The target is the DUF4279 domain-containing protein from Pseudomonas gingeri.

Target sequence: MNSYTFSVSLRFSGPDFDPRTVADYLELEPKWVHEKGLPRVSPSGKILGGTYEESYCSFPLCKKRDGNLYEFLLTELNKIKHHSEKIIKHTSLGNSVEFFIGWYGSGNIGETFKSDLMSRLGELNIDLSLDIYQI

Starting minibinder sequence: MRKERLEFVLKELERRRDNPYIRRLYNLLEEFAEAFEEGDDEEAEDKLFKIRRALRAFAKDEGENPEFREIYRLIREILGEMRRALEERLAE

Folding the sequences together gives this model.
């Protein structure tokens, strides 16, 4: 089985939350923040027209890291487990939380996401989003 | 990825932006194009993923609507080009 690299971010999105509140309780700096109702802009600040229909914030956890993706996710989930009530409240309002994963490699790559991780993600309503690129 | 093809797709979507699925797809495609052009690969990856998610939702609700058959095909084709362009940059 070939080696791979991965990038992971924790992402909050939806129609009914304040990205600043999330950044405050996580004590993390977001990379991107979009607030529902504000003008859409490009990464460099170019105005694109219209407004965002949802709020959004993204917290980078790693970039092009080597190692075991399952172990990394379990470790990061343990770091945020004491925020479980706030995460559950976020999703109860119709918003979403996800680990967004860029998974980079070539040929035969794979990983086992064991049931302990999957159970914990389900308890917190955290999605896994896998964006797989052949590089 | 050919900029002319993306611009053509955006013009076709713009004419139908009163449809909420079309509006979502239009916005995401425009955001991808700007992020890609500005070299922000991480934001471009995010938008590409969201476009695929939005296209699945569109197909689920409107997939049997013949009015949208050609638009769906055009978006699927441009997504393939966008993915290859990103893969080439990520392989650096």

Every structure and outcome here is computed, and none comes from measurement.

## Trial 1: Asn27 and Glu30

The binder takes serine in place of Asn27, which hydrogen-bonds to target Arg40, and histidine in place of Glu30, which salt-bridges that same arginine. The variant scores far below the starting design, which remains the template. Ser27 only grazes Arg40 and His30 rests on target Leu48, so a loosened hold on the arginine is the likely cost.

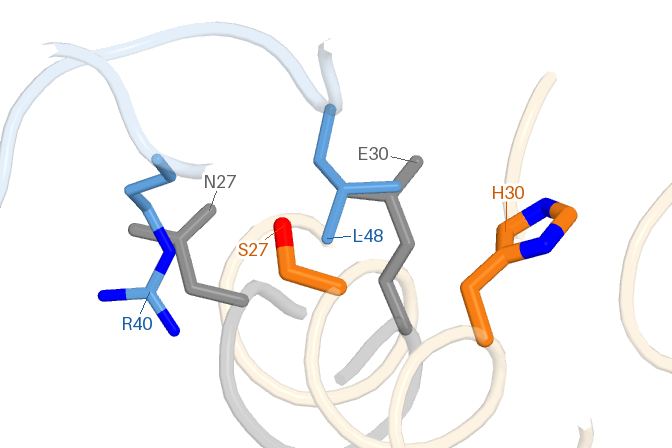
Ser27 and His30 near target Arg40 and Leu48, with old side chains gray, new ones orange and target residues blue. Only one of the repeated predictions is pictured each time, with dashes for its possible hydrogen bonds; some don't hold up in repeat predictions, and the text doesn't count them.

## Trial 2: Glu34, Glu45 and Asp46

Alanine goes in place of Glu34, and glutamine in place of both Glu45 and Asp46. Glu34 pairs with target Lys46, Glu45 touches target Tyr104 and Tyr133 close to Asp131, and Asp46 pairs with target Arg11. The predicted effect is positive, and this becomes the template.

Gln45 hydrogen-bonds to target Tyr104 and Asp131, Gln46 to target Glu98, and both lie against target Phe100. Ala34 touches target Leu48, while binder Glu43 takes over the Arg11 salt bridge. Neutral amides probably turn repulsion from the target's acids into hydrogen bonding, though no substitution is tested alone.

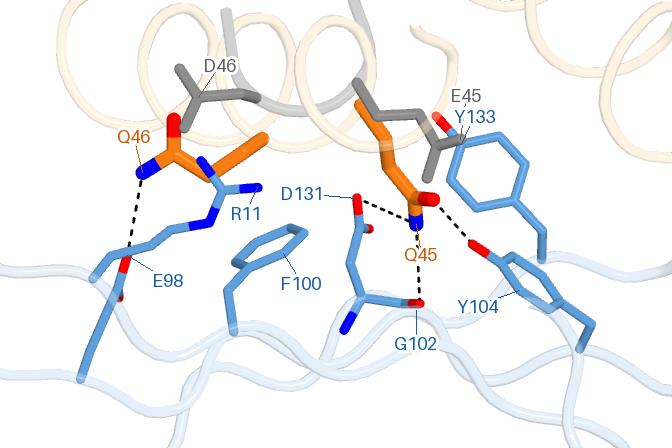
Gln45 and Gln46 among target Arg11, Glu98, Phe100, Tyr104 and Asp131.

## Trial 3: Gln46 and Phe49

This trial puts lysine in place of Gln46, which touches target Arg11, Glu98 and Phe100, and methionine in place of Phe49, which covers target Phe100, Ser129 and Asp131. It underperforms the template in silico. Lys46 salt-bridges Glu98, but Met49 loses Ser129. A positive charge beside Arg11, or the missing flat ring, may outweigh the new pairing.

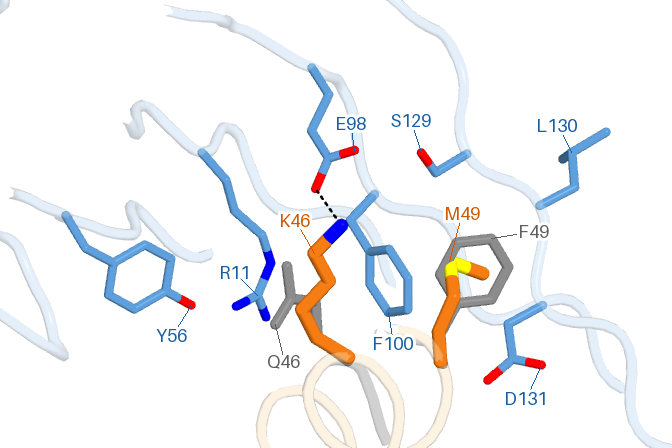
Lys46 and Met49 with target Arg11, Glu98, Phe100 and Asp131.

## Trial 4: Glu31 and Asp40

Glutamine stands in place of Glu31, a partner of target Arg40, and tryptophan in place of Asp40, a loop residue contacting target Lys31 and Trp32. Predicted affinity is essentially unchanged, and the template stays. Gln31 meets target His34, and Trp40 lies against target Lys31, Trp32 and Pro43. Added packing may offset the lost salt bridges.

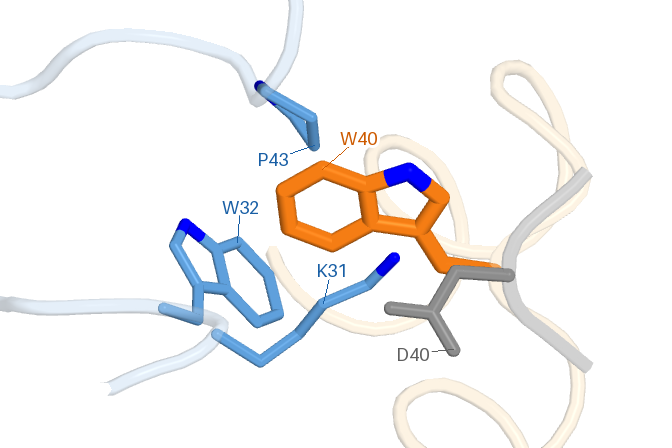
Tryptophan in place of Asp40, beside target Lys31, Trp32 and Pro43.

## Trial 5: Glu30 and Lys47

The substitutions are glutamine in place of Glu30, which salt-bridges target Arg40, and serine in place of Lys47, which skims target His34 and Tyr56. The pair scores about level with the template and is not kept. Gln30 still hydrogen-bonds to Arg40 and Ser47 stays peripheral, suggesting that neither charge is essential.

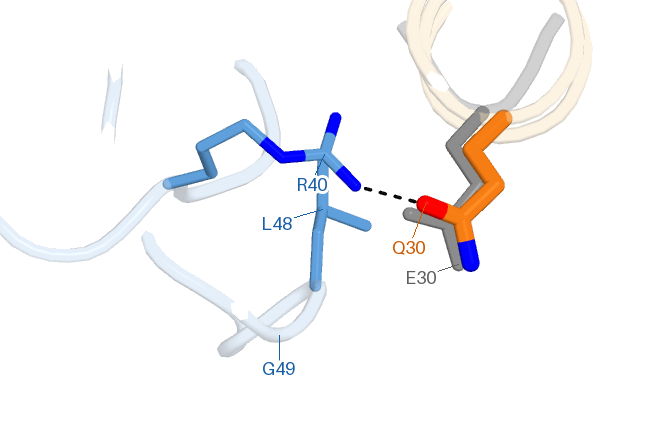
Glutamine in place of Glu30, near target Arg40 and Leu48.

## Trial 6: Glu42 and Glu43

Helix 3 receives aspartate in place of Glu42, which touches target Lys63, and proline in place of Glu43, which salt-bridges target Arg11 and hydrogen-bonds to target Tyr56. Together they are expected to reduce affinity. Asp42 pairs with target Lys31, and the proline sits against target Trp32 and Pro43. Losing Glu43's polar bonds is a plausible cause.

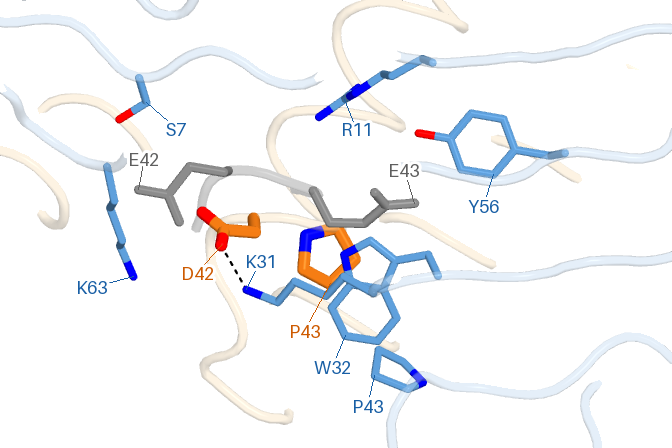
Binder Asp42 and Pro43 with target Arg11, Lys31, Trp32 and Tyr56.

## Trial 7: Glu31, Asp40 and Leu86

Here aspartate is in place of Glu31, arginine in place of Asp40 and histidine in place of Leu86. The old acids pair with target Arg40 and Lys31 respectively, and the leucine brushes target Tyr133. The predicted effect is strongly negative. No reliable binding mode emerges, so repulsion between the new arginine and Lys31 is only a guess.

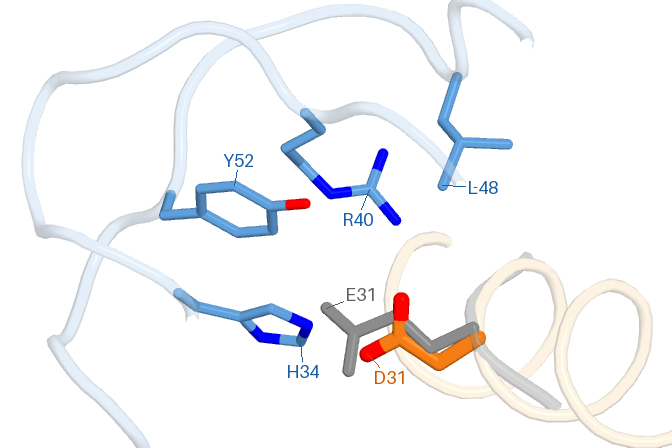
Asp31, overlaid on the template's pose, near target His34 and Arg40.

## Trial 8: Ala34, Glu43 and Glu87

The variant carries threonine in place of Ala34 (on target Leu48), phenylalanine in place of Glu43 (bonded to target Arg11 and Tyr56) and tryptophan in place of Glu87 (on target Tyr133). It scores below the template. Thr34 keeps Leu48, Trp87 adds target Ile135, and Phe43 meets target Trp32, His34 and Pro43. Aromatic packing apparently fails to repay the lost polar bonds.

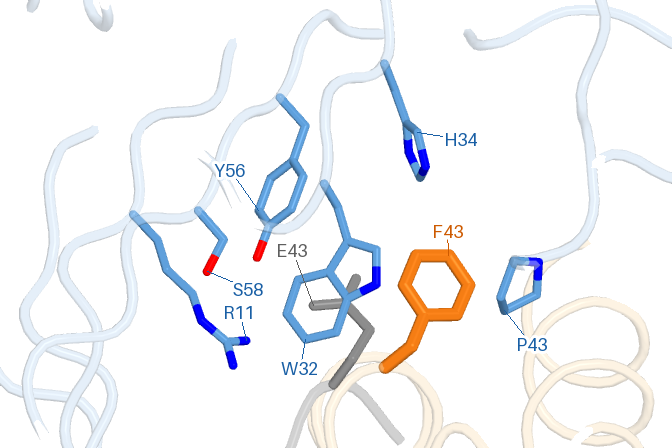
Phenylalanine in place of Glu43, among target Arg11, Trp32, His34 and Tyr56.

## Trial 9: Glu30 and Phe58

Histidine goes in place of Glu30, the partner of target Arg40, and tyrosine in place of Phe58, which has no lasting target contact. The combination is expected to enhance affinity and becomes the template.

His30 lies against target Arg40 and Leu48 and hydrogen-bonds to the Leu48 backbone, while binder Ala34 and Glu38 gain target Trp32. Tyr58 stays off the interface, making histidine the likelier contributor, though this is unproven. Histidine also appears in trial 1, which points to Ser27 as the problem there.

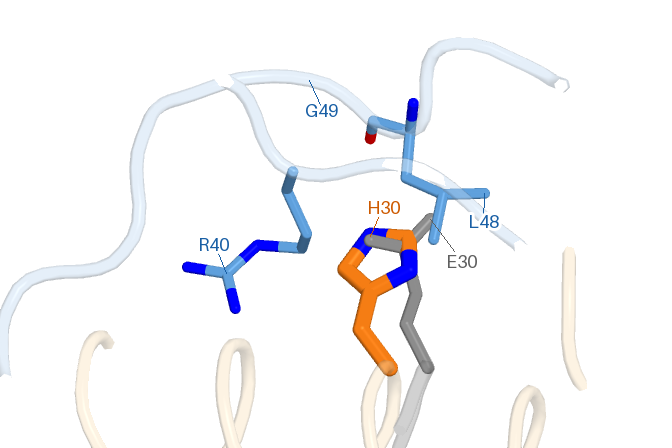
Histidine in place of Glu30, with target Arg40, Leu48 and Gly49.

## Trial 10: Glu31 and Glu43

Serine comes in place of Glu31, which touches target His34 and Arg40, and tyrosine in place of Glu43, which engages target Arg11, Trp32 and Tyr56. In silico, this underperforms the new template. The binder shifts, with Ser31 hydrogen-bonding to Arg40 and Tyr43 to His34. These neutral bonds seem a poor exchange for the salt bridges.

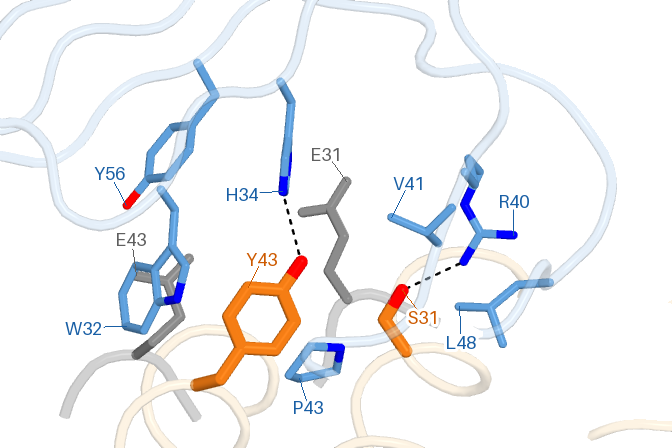
Ser31 and Tyr43 near target Trp32, His34, Arg40 and Tyr56.

## Trial 11: Glu42 and Glu43

Isoleucine is tried in place of both Glu42, on target Lys63, and Glu43, bonded to target Arg11 and Tyr56. The result scores far below the template. The binder cannot be placed with confidence, perhaps because isoleucine offers nothing to these polar partners.

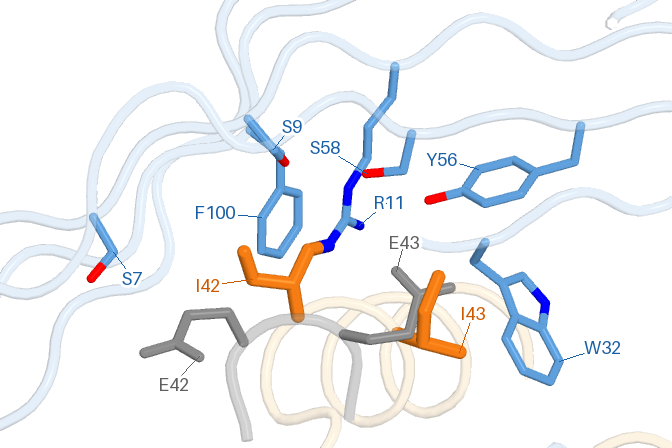
Ile42 and Ile43 with target Arg11, Trp32 and Tyr56.

## Trial 12: Tyr26 and Glu87

The binder takes lysine in place of Tyr26, which grazes target Leu48, and asparagine in place of Glu87, which rests on target Tyr133. The predicted effect is neutral, so the template stands. Lys26 finds no stable partner, while Asn87 keeps Tyr133 and hydrogen-bonds to the backbone of target Gln134. Both positions appear to tolerate these polar replacements.

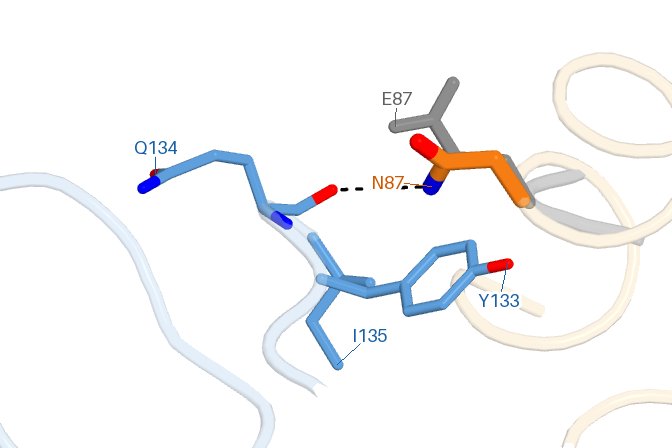
Asparagine in place of Glu87, beside target Tyr133, Gln134 and Ile135.

## Trial 13: Phe49, Arg52 and Glu87

This trial combines isoleucine in place of Phe49, histidine in place of Arg52 and threonine in place of Glu87. Phe49 covers target Phe100, Ser129 and Asp131, Arg52 salt-bridges that aspartate, and Glu87 touches target Tyr133. Affinity is expected to drop sharply. The modelled complex is too uncertain to read, but disturbing both neighbours of Asp131 could be responsible.

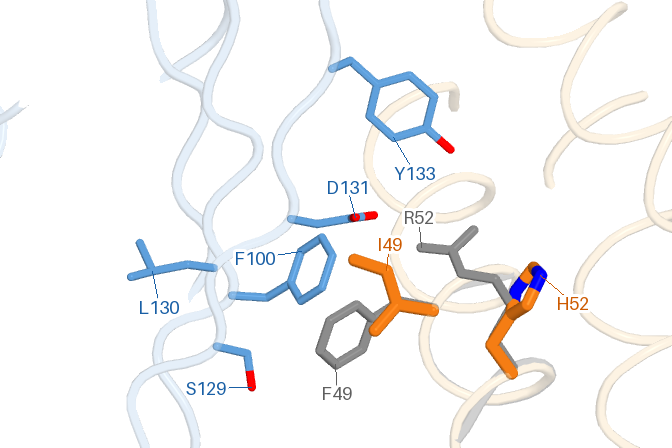
Ile49 and His52, overlaid on the template's pose, near target Phe100 and Asp131.

## Trial 14: Glu31, Glu43 and Leu90

Proline goes in place of Glu31, tryptophan in place of Glu43 and glutamate in place of Leu90. The old glutamates pair with target Arg40 and Arg11 respectively, and Leu90 lies on target Tyr104 and Tyr133. The variant greatly underperforms in silico and yields no dependable structure. A distorted helix 2, lost salt bridges and a charge against the tyrosines are all possible causes.

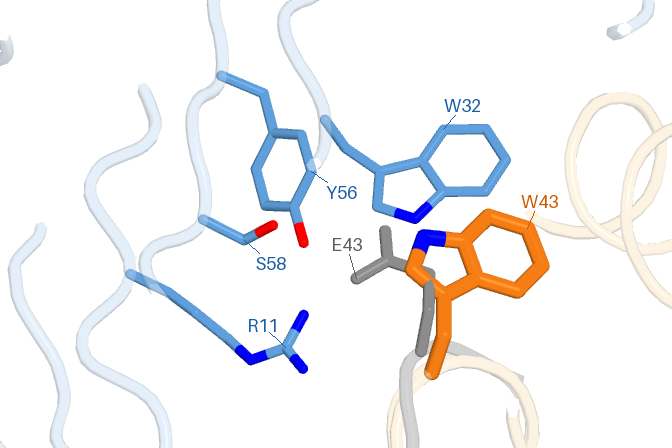
Trp43, overlaid on the template's pose, among target Arg11, Trp32 and Tyr56.

## Trial 15: Glu42 and Arg52

The substitutions are tyrosine in place of Glu42, which touches target Lys63, and histidine in place of Arg52, which pairs with target Asp131. Their predicted effect is strongly negative, and the binder's placement is unresolved. Histidine, shorter and mostly neutral, probably gives up the salt bridge, although tyrosine's bulk may also matter.

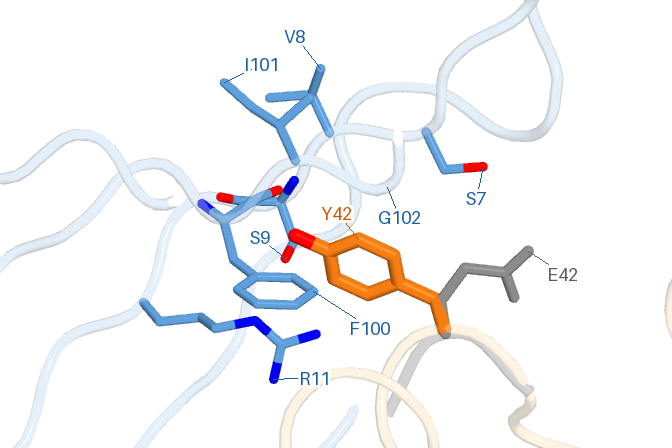
Tyr42, overlaid on the template's pose, near target Ser7, Arg11 and Phe100.

## Trial 16: Glu31, Glu43 and Phe49

The variant has tyrosine in place of Glu31, isoleucine in place of Glu43 and serine in place of Phe49, whose target partners include Arg40, Arg11 and Phe100 respectively. It scores far below the template. In a shifted pose, Tyr31 spreads over target Trp32, Val41 to Pro43 and Leu48, Ile43 touches target Trp32 and Pro43, and Ser49 retains only Phe100. The new packing likely cannot replace the salt bridges and Phe49's ring.

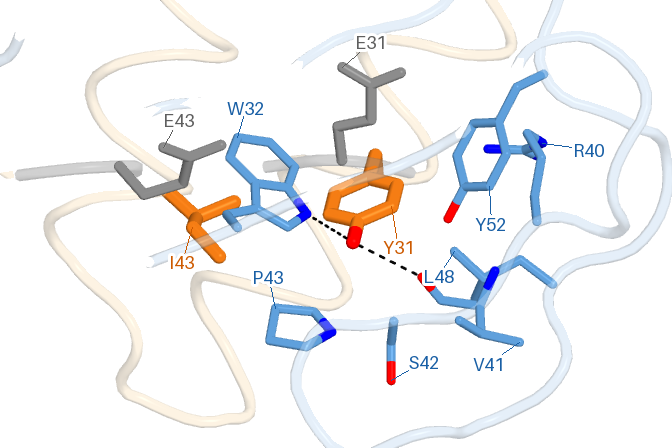
Tyr31 and Ile43 with target Trp32, Arg40, Val41 and Pro43.

## Trial 17: Glu31, Leu86 and Glu87

Histidine stands in place of Glu31, tyrosine in place of Leu86 and isoleucine in place of Glu87. Glu31 contacts target His34 and Arg40, and the others touch target Tyr133, Leu86 only faintly. The set is expected to reduce affinity greatly. With no trustworthy pose, contacts cannot explain the loss.

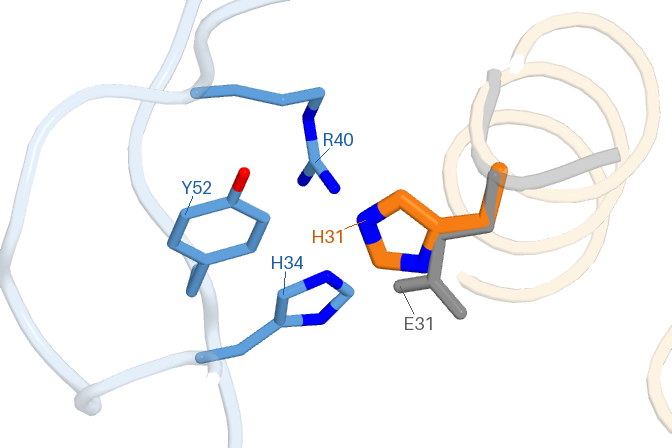
His31, overlaid on the template's pose, near target His34, Arg40 and Tyr52.

## What the predictions favor

The best design is that of trial 9, which scores far above the start and has a confidently predicted interface. It carries His30, Ala34, Gln45, Gln46 and Tyr58.

Final sequence: MRKERLEFVLKELERRRDNPYIRRLYNLLHEFAAAFEEGDDEEAQQKLFKIRRALRAYAKDEGENPEFREIYRLIREILGEMRRALEERLAE

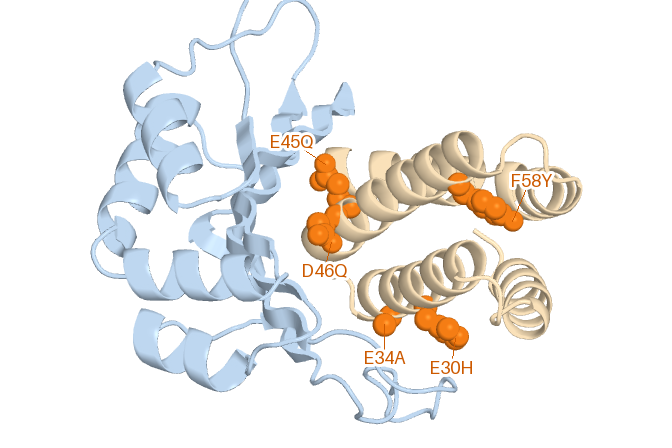
The final complex, with the target pale blue, the binder pale orange and substituted side chains as orange spheres.

Against the target's strands, the predictions favor neutral amides at binder positions 45 and 46, beside target Asp131 and Glu98. They also favor glutamate at 43 for target Arg11 and Tyr56, an aromatic ring at 49 over target Phe100, and arginine at 52 for Asp131. Around target Arg40 and Leu48, the preferred binder residues are Asn27, His30 and Glu31, with glutamine tolerated at 31 in an earlier template. Binder Leu90 supplies nonpolar contact with target Tyr104 and Tyr133.

The predictions disfavor trading Glu43 for a nonpolar or aromatic residue, shortening Asn27, or replacing Glu42, Phe49 or Arg52. Every such variant scores below its template, but each carries other substitutions too, so these preferences are inferred from combinations.